Side-chain replacements in a minibinder against a DUF5679 protein

We began with an 82-residue minibinder that lay with one strand and one helix against its target, a DUF5679 domain-containing protein from Nitrososphaerota.

Target sequence: MSLPIMGAPDKKSPILVVYTIEQCTKCKKQTKREFTEGDIVHKLTSDCKDCNEKLMISLIYGEPKKKN

Starting design: SAFVELYINNNGLLVLQINVAGYIIILISEASPEKARLHRRIGEKSKARAERIAALAEQDEDEAERQVKQMINDFIDEVAAL

Co-folded model of the target and the binder:
């Protein structure tokens, strides 16, 4: 029973995909896009196509890259 | 396991990081007293929830993933209300 920390390194660090969620300040429609450096919460970005109001960054999250 | 940490990064930005069920949730904002209070409140509220989801993942990964996604949606609404 060797030390468990000697496990295979190929499974040690999961690959994450980082997304930025933008929400329209009027209609609350959510748009998910890939994270770009400089994204911060509450930053206004582009226009909502339906409302012509600004989208606001509301959250950034990383999701495990699931693959069979 | 669940992990919640609040810190200031190398660019001077305030970061709340929540790791749960393989997901990482990140709130990055300017470092101000108002934002620090928000991040601390979310962090404290989220710690027990994240720990429950991490424990659930030991038994039912699909349900744990659904609850992480719900947690993310709740954060989107909470942050947007400010």
């Amino acid at each position: 029973m060797s030390l468990p920390i000697m496990g295979a390194p190929d499974k040690k660090s999961p690959i994450l995909v980082v997304y930025t969620i933008e929400q329209c300040t009027k209609c609350k429609k959510q748009t998910k896009r890939e994270f770009t450096e400089g994204d911060i919460v509450h930053k206004l970005t582009s226009d909502c196509k339906d409302c012509n109001e600004k989208l606001m960054i509301s959250l950034i999250y990383g999701e495990p890259k699931k693959k069979n | 396991s669940a992990f919640v940490e609040l810190y200031i990064n190398n660019n001077g930005l305030l970061v709340l990081q929540i790791n749960v069920a393989g997901y990482i949730i990140i709130l990055i904002s300017e470092a101000s007293p108002e934002k620090a209070r928000l991040h601390r409140r979310i962090g404290e509220k989220s710690k027990a929830r994240a720990e429950r989801i991490a424990a659930l993942a030991e038994q039912d990964e699909d349900e744990a993933e659904r609850q992480v996604k719900q947690m993310i949606n709740d954060f989107i609404d909470e942050v947007a209300a400010l």

All structures here, and every rise or fall in binding, were computed predictions that no experiment checked. The binder's third strand formed backbone hydrogen bonds from I24, I26 and I28 to the target's G62, I60 and V41, respectively. Its second helix brought I72, F75 and I76 against target L59, and V79 against target H42 and S58. Each mutant carried replacements in the binder and was compared with the running best from which it was made.

1. I24V + I76A scored above the starting design and became the running best. On the strand, V24 preserved the contact with target L16 and the backbone bond to G62. On the helix, A76 still touched target I21 and L59 but let go of Q30, which now hydrogen-bonded to binder D77. The smaller residue may have made room for that bond, though neither replacement was tested alone.

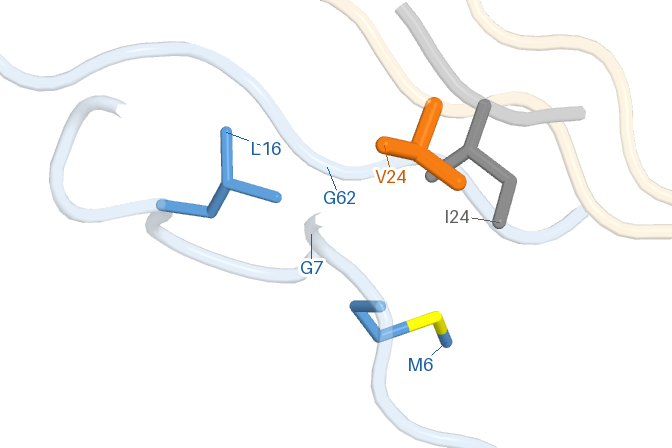
I24V beside target L16 and G62, with the old side chain gray, the new one orange and target residues blue. The close-ups each come from a single predicted structure, whose polar contacts are dashed; the text follows the consensus of the predictions, so the two can differ.

2. F75N + A80Q ranked level with the running best and was not kept. Within the second helix, N75 met target L59 as the phenylalanine had, while Q80 lay against target Q23, K28 and M56, reaching well beyond the alanine. The added contact brought no net benefit, so either both replacements mattered little or their effects cancelled.

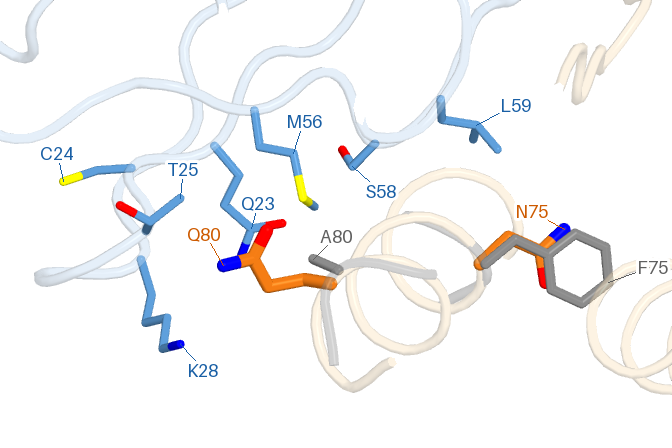
F75N + A80Q among target Q23, K28, M56, S58 and L59.

3. V79S ranked lower. The serine retained the backbone hydrogen bond to target H42 and added a bond to the backbone of target S58. However, it no longer rested against H42, and binder L27 lost touch with target V41. A new hydrogen bond apparently could not make up for the valine's nonpolar bulk.

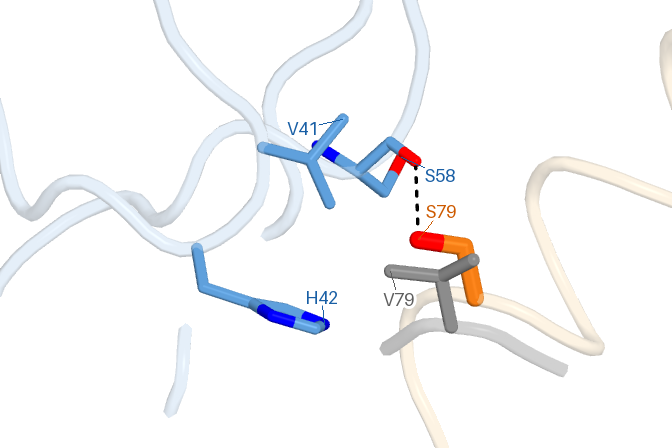
V79S with target V41, H42 and S58.

4. With L27A, the design scored below the running best. The leucine had extended from the third strand onto target V41 and L59, which alanine hardly reached, and binder V79 also lost its packing against target H42 and S58. This suggested that the leucine both covered a hydrophobic patch and helped seat the helix.

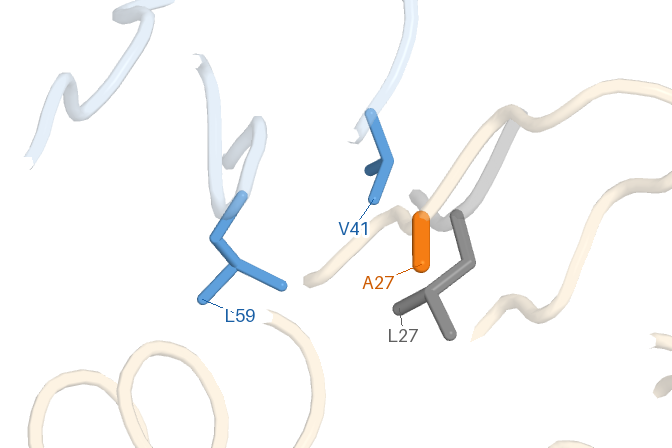
L27A facing target V41 and L59.

5. L38R ranked lower. In the first helix, leucine and arginine alike only grazed target H42, so direct contact explained little. Binder K35, about a turn away, did lose its hold on that histidine, which pointed to an indirect effect on how the helix sat.

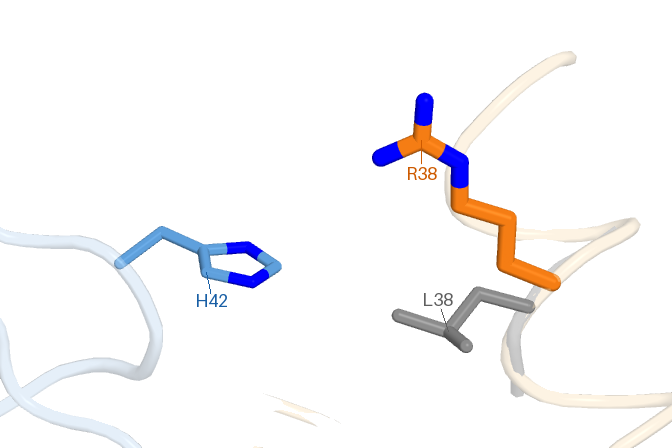
L38R near target H42.

6. S29F scored below the running best. Where the strand's serine had only brushed target I40, phenylalanine pressed against V41 and H42, and binder L13 and I28 picked up target I40 and I60, respectively. Yet binder K35 again parted from target H42. The ring may have displaced an arrangement worth more than the contacts it added.

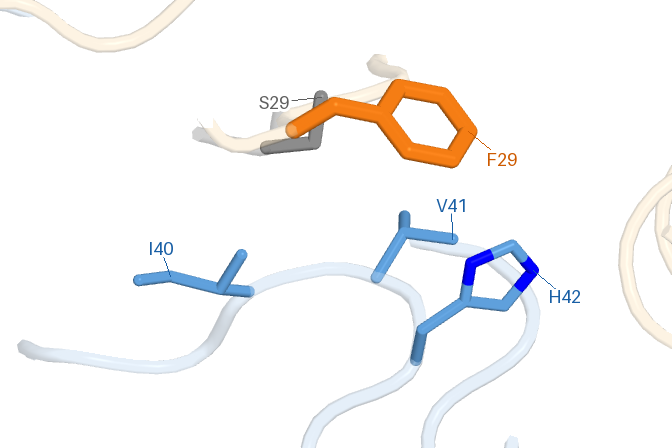
S29F alongside target I40, V41 and H42.

7. The pair I28L + A76R ranked lower. L28 kept the backbone bond to target V41 and extended its contacts from I40 to L3 and I60. R76 stayed on target I21 and L59 and hydrogen-bonded to Q30, while binder L27 came away from target L59. A long, charged side chain may have crowded that hydrophobic patch, but the cost could not be assigned to either replacement.

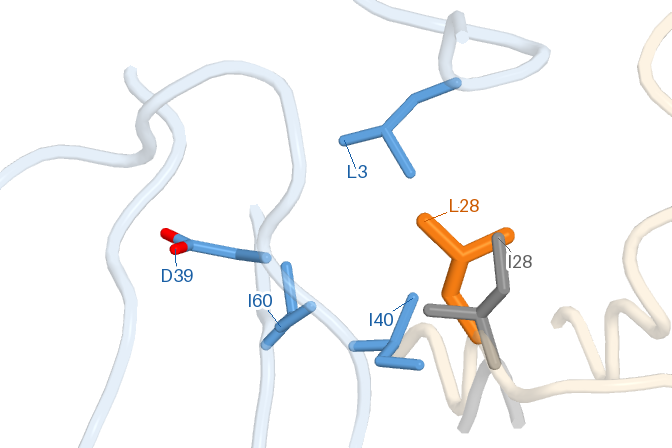
I28L among target L3, D39, I40 and I60.

8. A80V scored below the running best. Alanine had sat lightly by target Q23, M56 and S58. Valine made fuller contact with Q23 and S58, and binder D77 gained a hydrogen bond to target Q23. Those gains did not explain the drop, although valine's weaker preference for helices might have contributed.

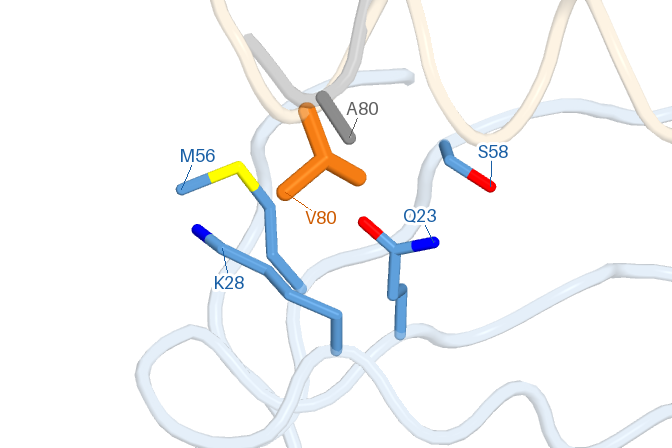
A80V next to target Q23, K28, M56 and S58.

9. A80N ranked far lower, and the binder could no longer be placed reliably on the target, leaving no new contacts to inspect. Size alone seemed an unlikely cause, since the larger glutamine had been tolerated alongside F75N. One possibility was that alanine and glutamine suited this helical position better than valine and asparagine, which are poorer helix formers.

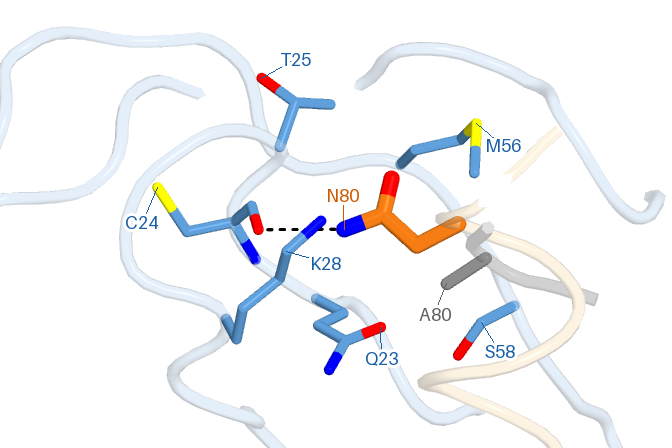
A80N in the vicinity of target Q23, K28, M56 and S58.

10. I26P scored far below the running best and gave no trustworthy model of the complex. The isoleucine had engaged target I60 through both side chain and backbone. Proline lacks an amide hydrogen and restricts backbone shape, so it probably disrupted the strand pairing at the centre of the interface.

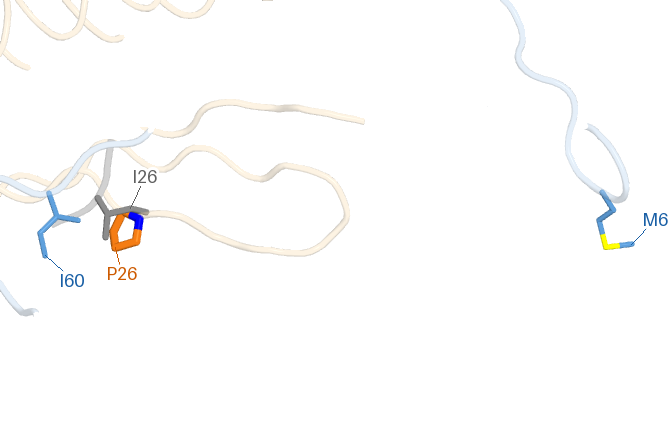
I26P with target M6 and I60.

11. For S29Y, the ranking was lower. Like phenylalanine, tyrosine reached target V41 and H42, which serine had not. Binder L27 lost its contact with that valine, and binder K35 with that histidine. Both aromatic replacements thus appeared to compete with the binder's own side chains for the same surface.

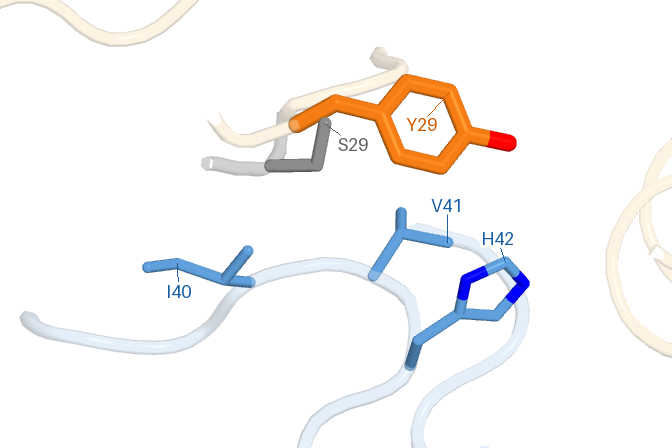
S29Y alongside target I40, V41 and H42.

12. I26Y scored far above the running best and took its place. Tyrosine maintained the backbone bond and side-chain contact with target I60. Around it, binder L13 gained target I40 and binder I28 gained target I60, while binder L27 and I72 lost target L59. A broad ring, well suited to a strand, may have covered this surface better, though the contacts alone did not account for so large a gain.

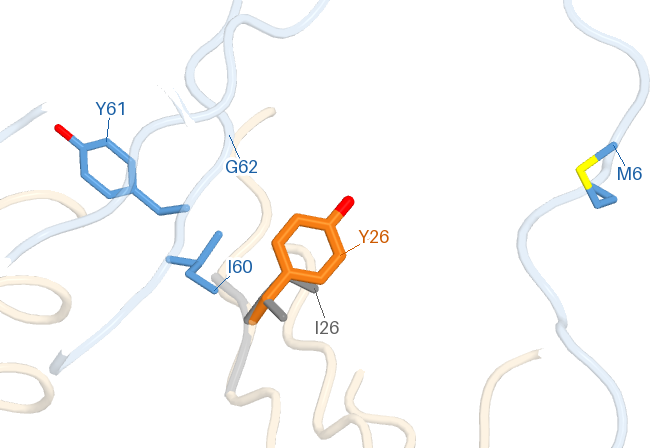
I26Y beside target M6, I60, Y61 and G62.

13. L82Q ranked higher and was carried forward. The binder's terminal residue only skimmed target H42, before and after. The changes lay elsewhere: target E63 gained a hydrogen bond from binder Y23 and a salt bridge with binder K69, while binder F75 left target L59. A polar residue plausibly suited the chain end, but its link to those distant contacts was unclear.

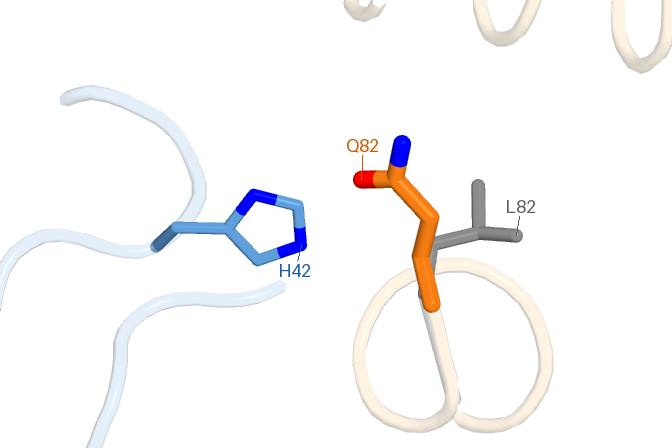
L82Q near target H42.

14. N10A left the ranking essentially unchanged, and the running best stood. Neither asparagine nor alanine made lasting contact with the target from this loop, consistent with a position that contributed little to the interface.

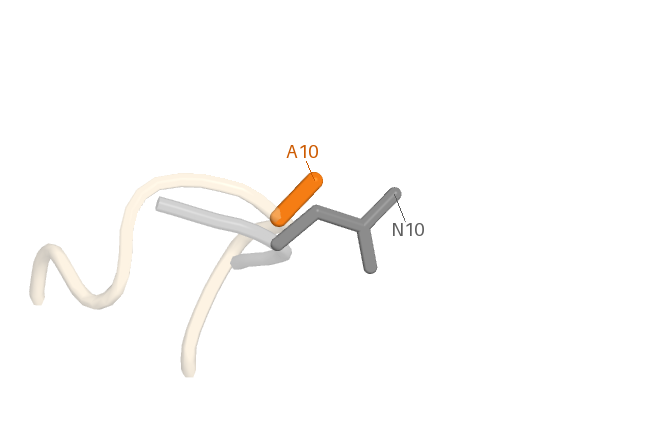
N10A, with the old binder laid onto the new pose and no target residue close enough to draw.

15. Together, N9M + S29E scored below the running best. In the first strand, M9 traded a faint contact with target M1 for a fuller one with P4, and binder F3 and Y7 also engaged the target's N-terminal stretch. E29 met target V41 and hydrogen-bonded to H42, but binder K35 lost that histidine and binder A80 lost target Q23. This resembled the earlier replacements of S29, although N9M could have shared the blame.

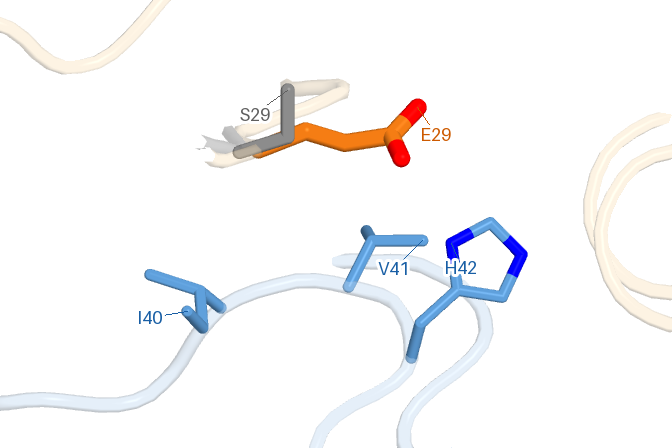
S29E alongside target I40, V41 and H42.

16. N11W + L38Y ranked far lower, with no dependable placement on the target. Beforehand, the loop residue N11 had made no persistent target contact, and L38 had only just reached target H42. Those sparse contacts did not explain the fall, and this mutant alone could not separate the effects of the two bulky replacements.

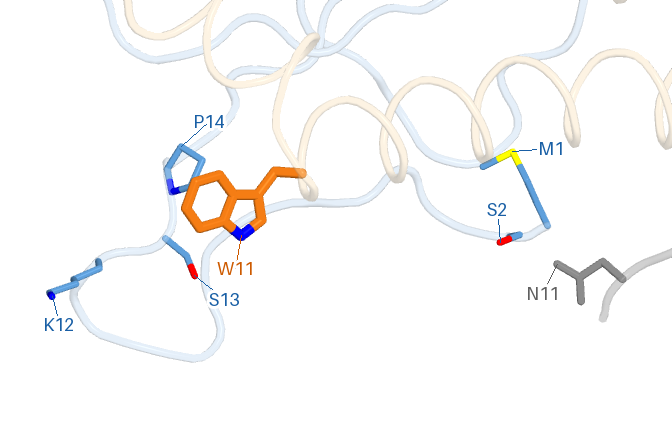
N11W, laid onto the earlier design's pose, near target M1, S2, K12, S13 and P14.

17. L38Y alone scored far below the running best, so a large drop did not require N11W. Tyrosine lacked even the leucine's light touch on target H42, and binder K35 lost that residue too. Binder Y23 and K69 gave up their bonds to target E63, although binder I72 and F75 regained target L59. Taken with L38R, this suggested that leucine helped position the first helix.

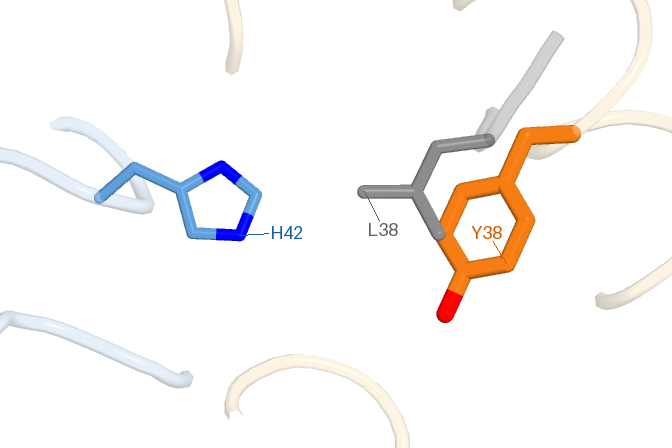
L38Y near target H42.

18. E65R ranked about the same as the running best and was not adopted. The glutamate, in the second helix, had sat near the like charge of target E63. Arginine removed that pairing but formed no stable contact of its own, so any repulsion there had probably been minor.

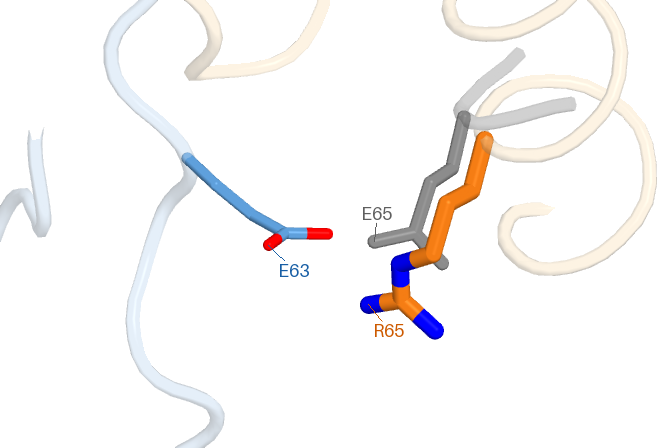
E65R with target E63.

The best design overall was mutant 13, which carried I24V + I26Y + I76A + L82Q. It ranked far higher than the start, and its interface was predicted with confidence.

Final design: SAFVELYINNNGLLVLQINVAGYVIYLISEASPEKARLHRRIGEKSKARAERIAALAEQDEDEAERQVKQMINDFADEVAAQ

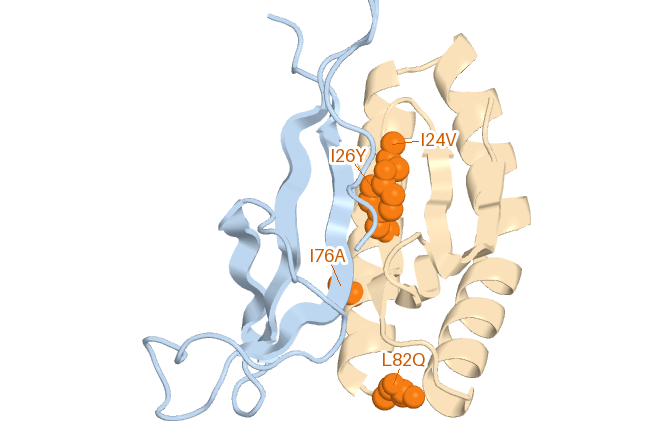
The whole final complex, with the target pale blue, the binder pale orange and side chains that differ from the start as orange spheres.

So what did this target want? The predictions favored an unbroken binder strand, bonded through the backbone at positions 24, 26 and 28 to target G62, I60 and V41. Along it, they preferred tyrosine at 26 over target P4 and I60, and leucine at 27 over target V41 and L59, with aliphatic neighbours at 24, 25 and 28. On the second helix, they favored nonpolar V79 against target H42 and S58, with alanine at 80. Alanine also served at 76, though it arrived only together with I24V. Polar contacts bordered this core, from binder Y23 and K69 to target E63, and from binder N73 and D77 to target Q30, and glutamine outranked leucine at the chain end.

The predictions also favored a small serine at 29 and leucine at 38, since every mutant altering either ranked lower and separated binder K35 from target H42. They disfavored proline in the paired strand, trimming L27 or V79, and valine or asparagine at 80. Extra contacts alone were a poor guide to predicted binding, because several mutants touched more of the target and still ranked lower.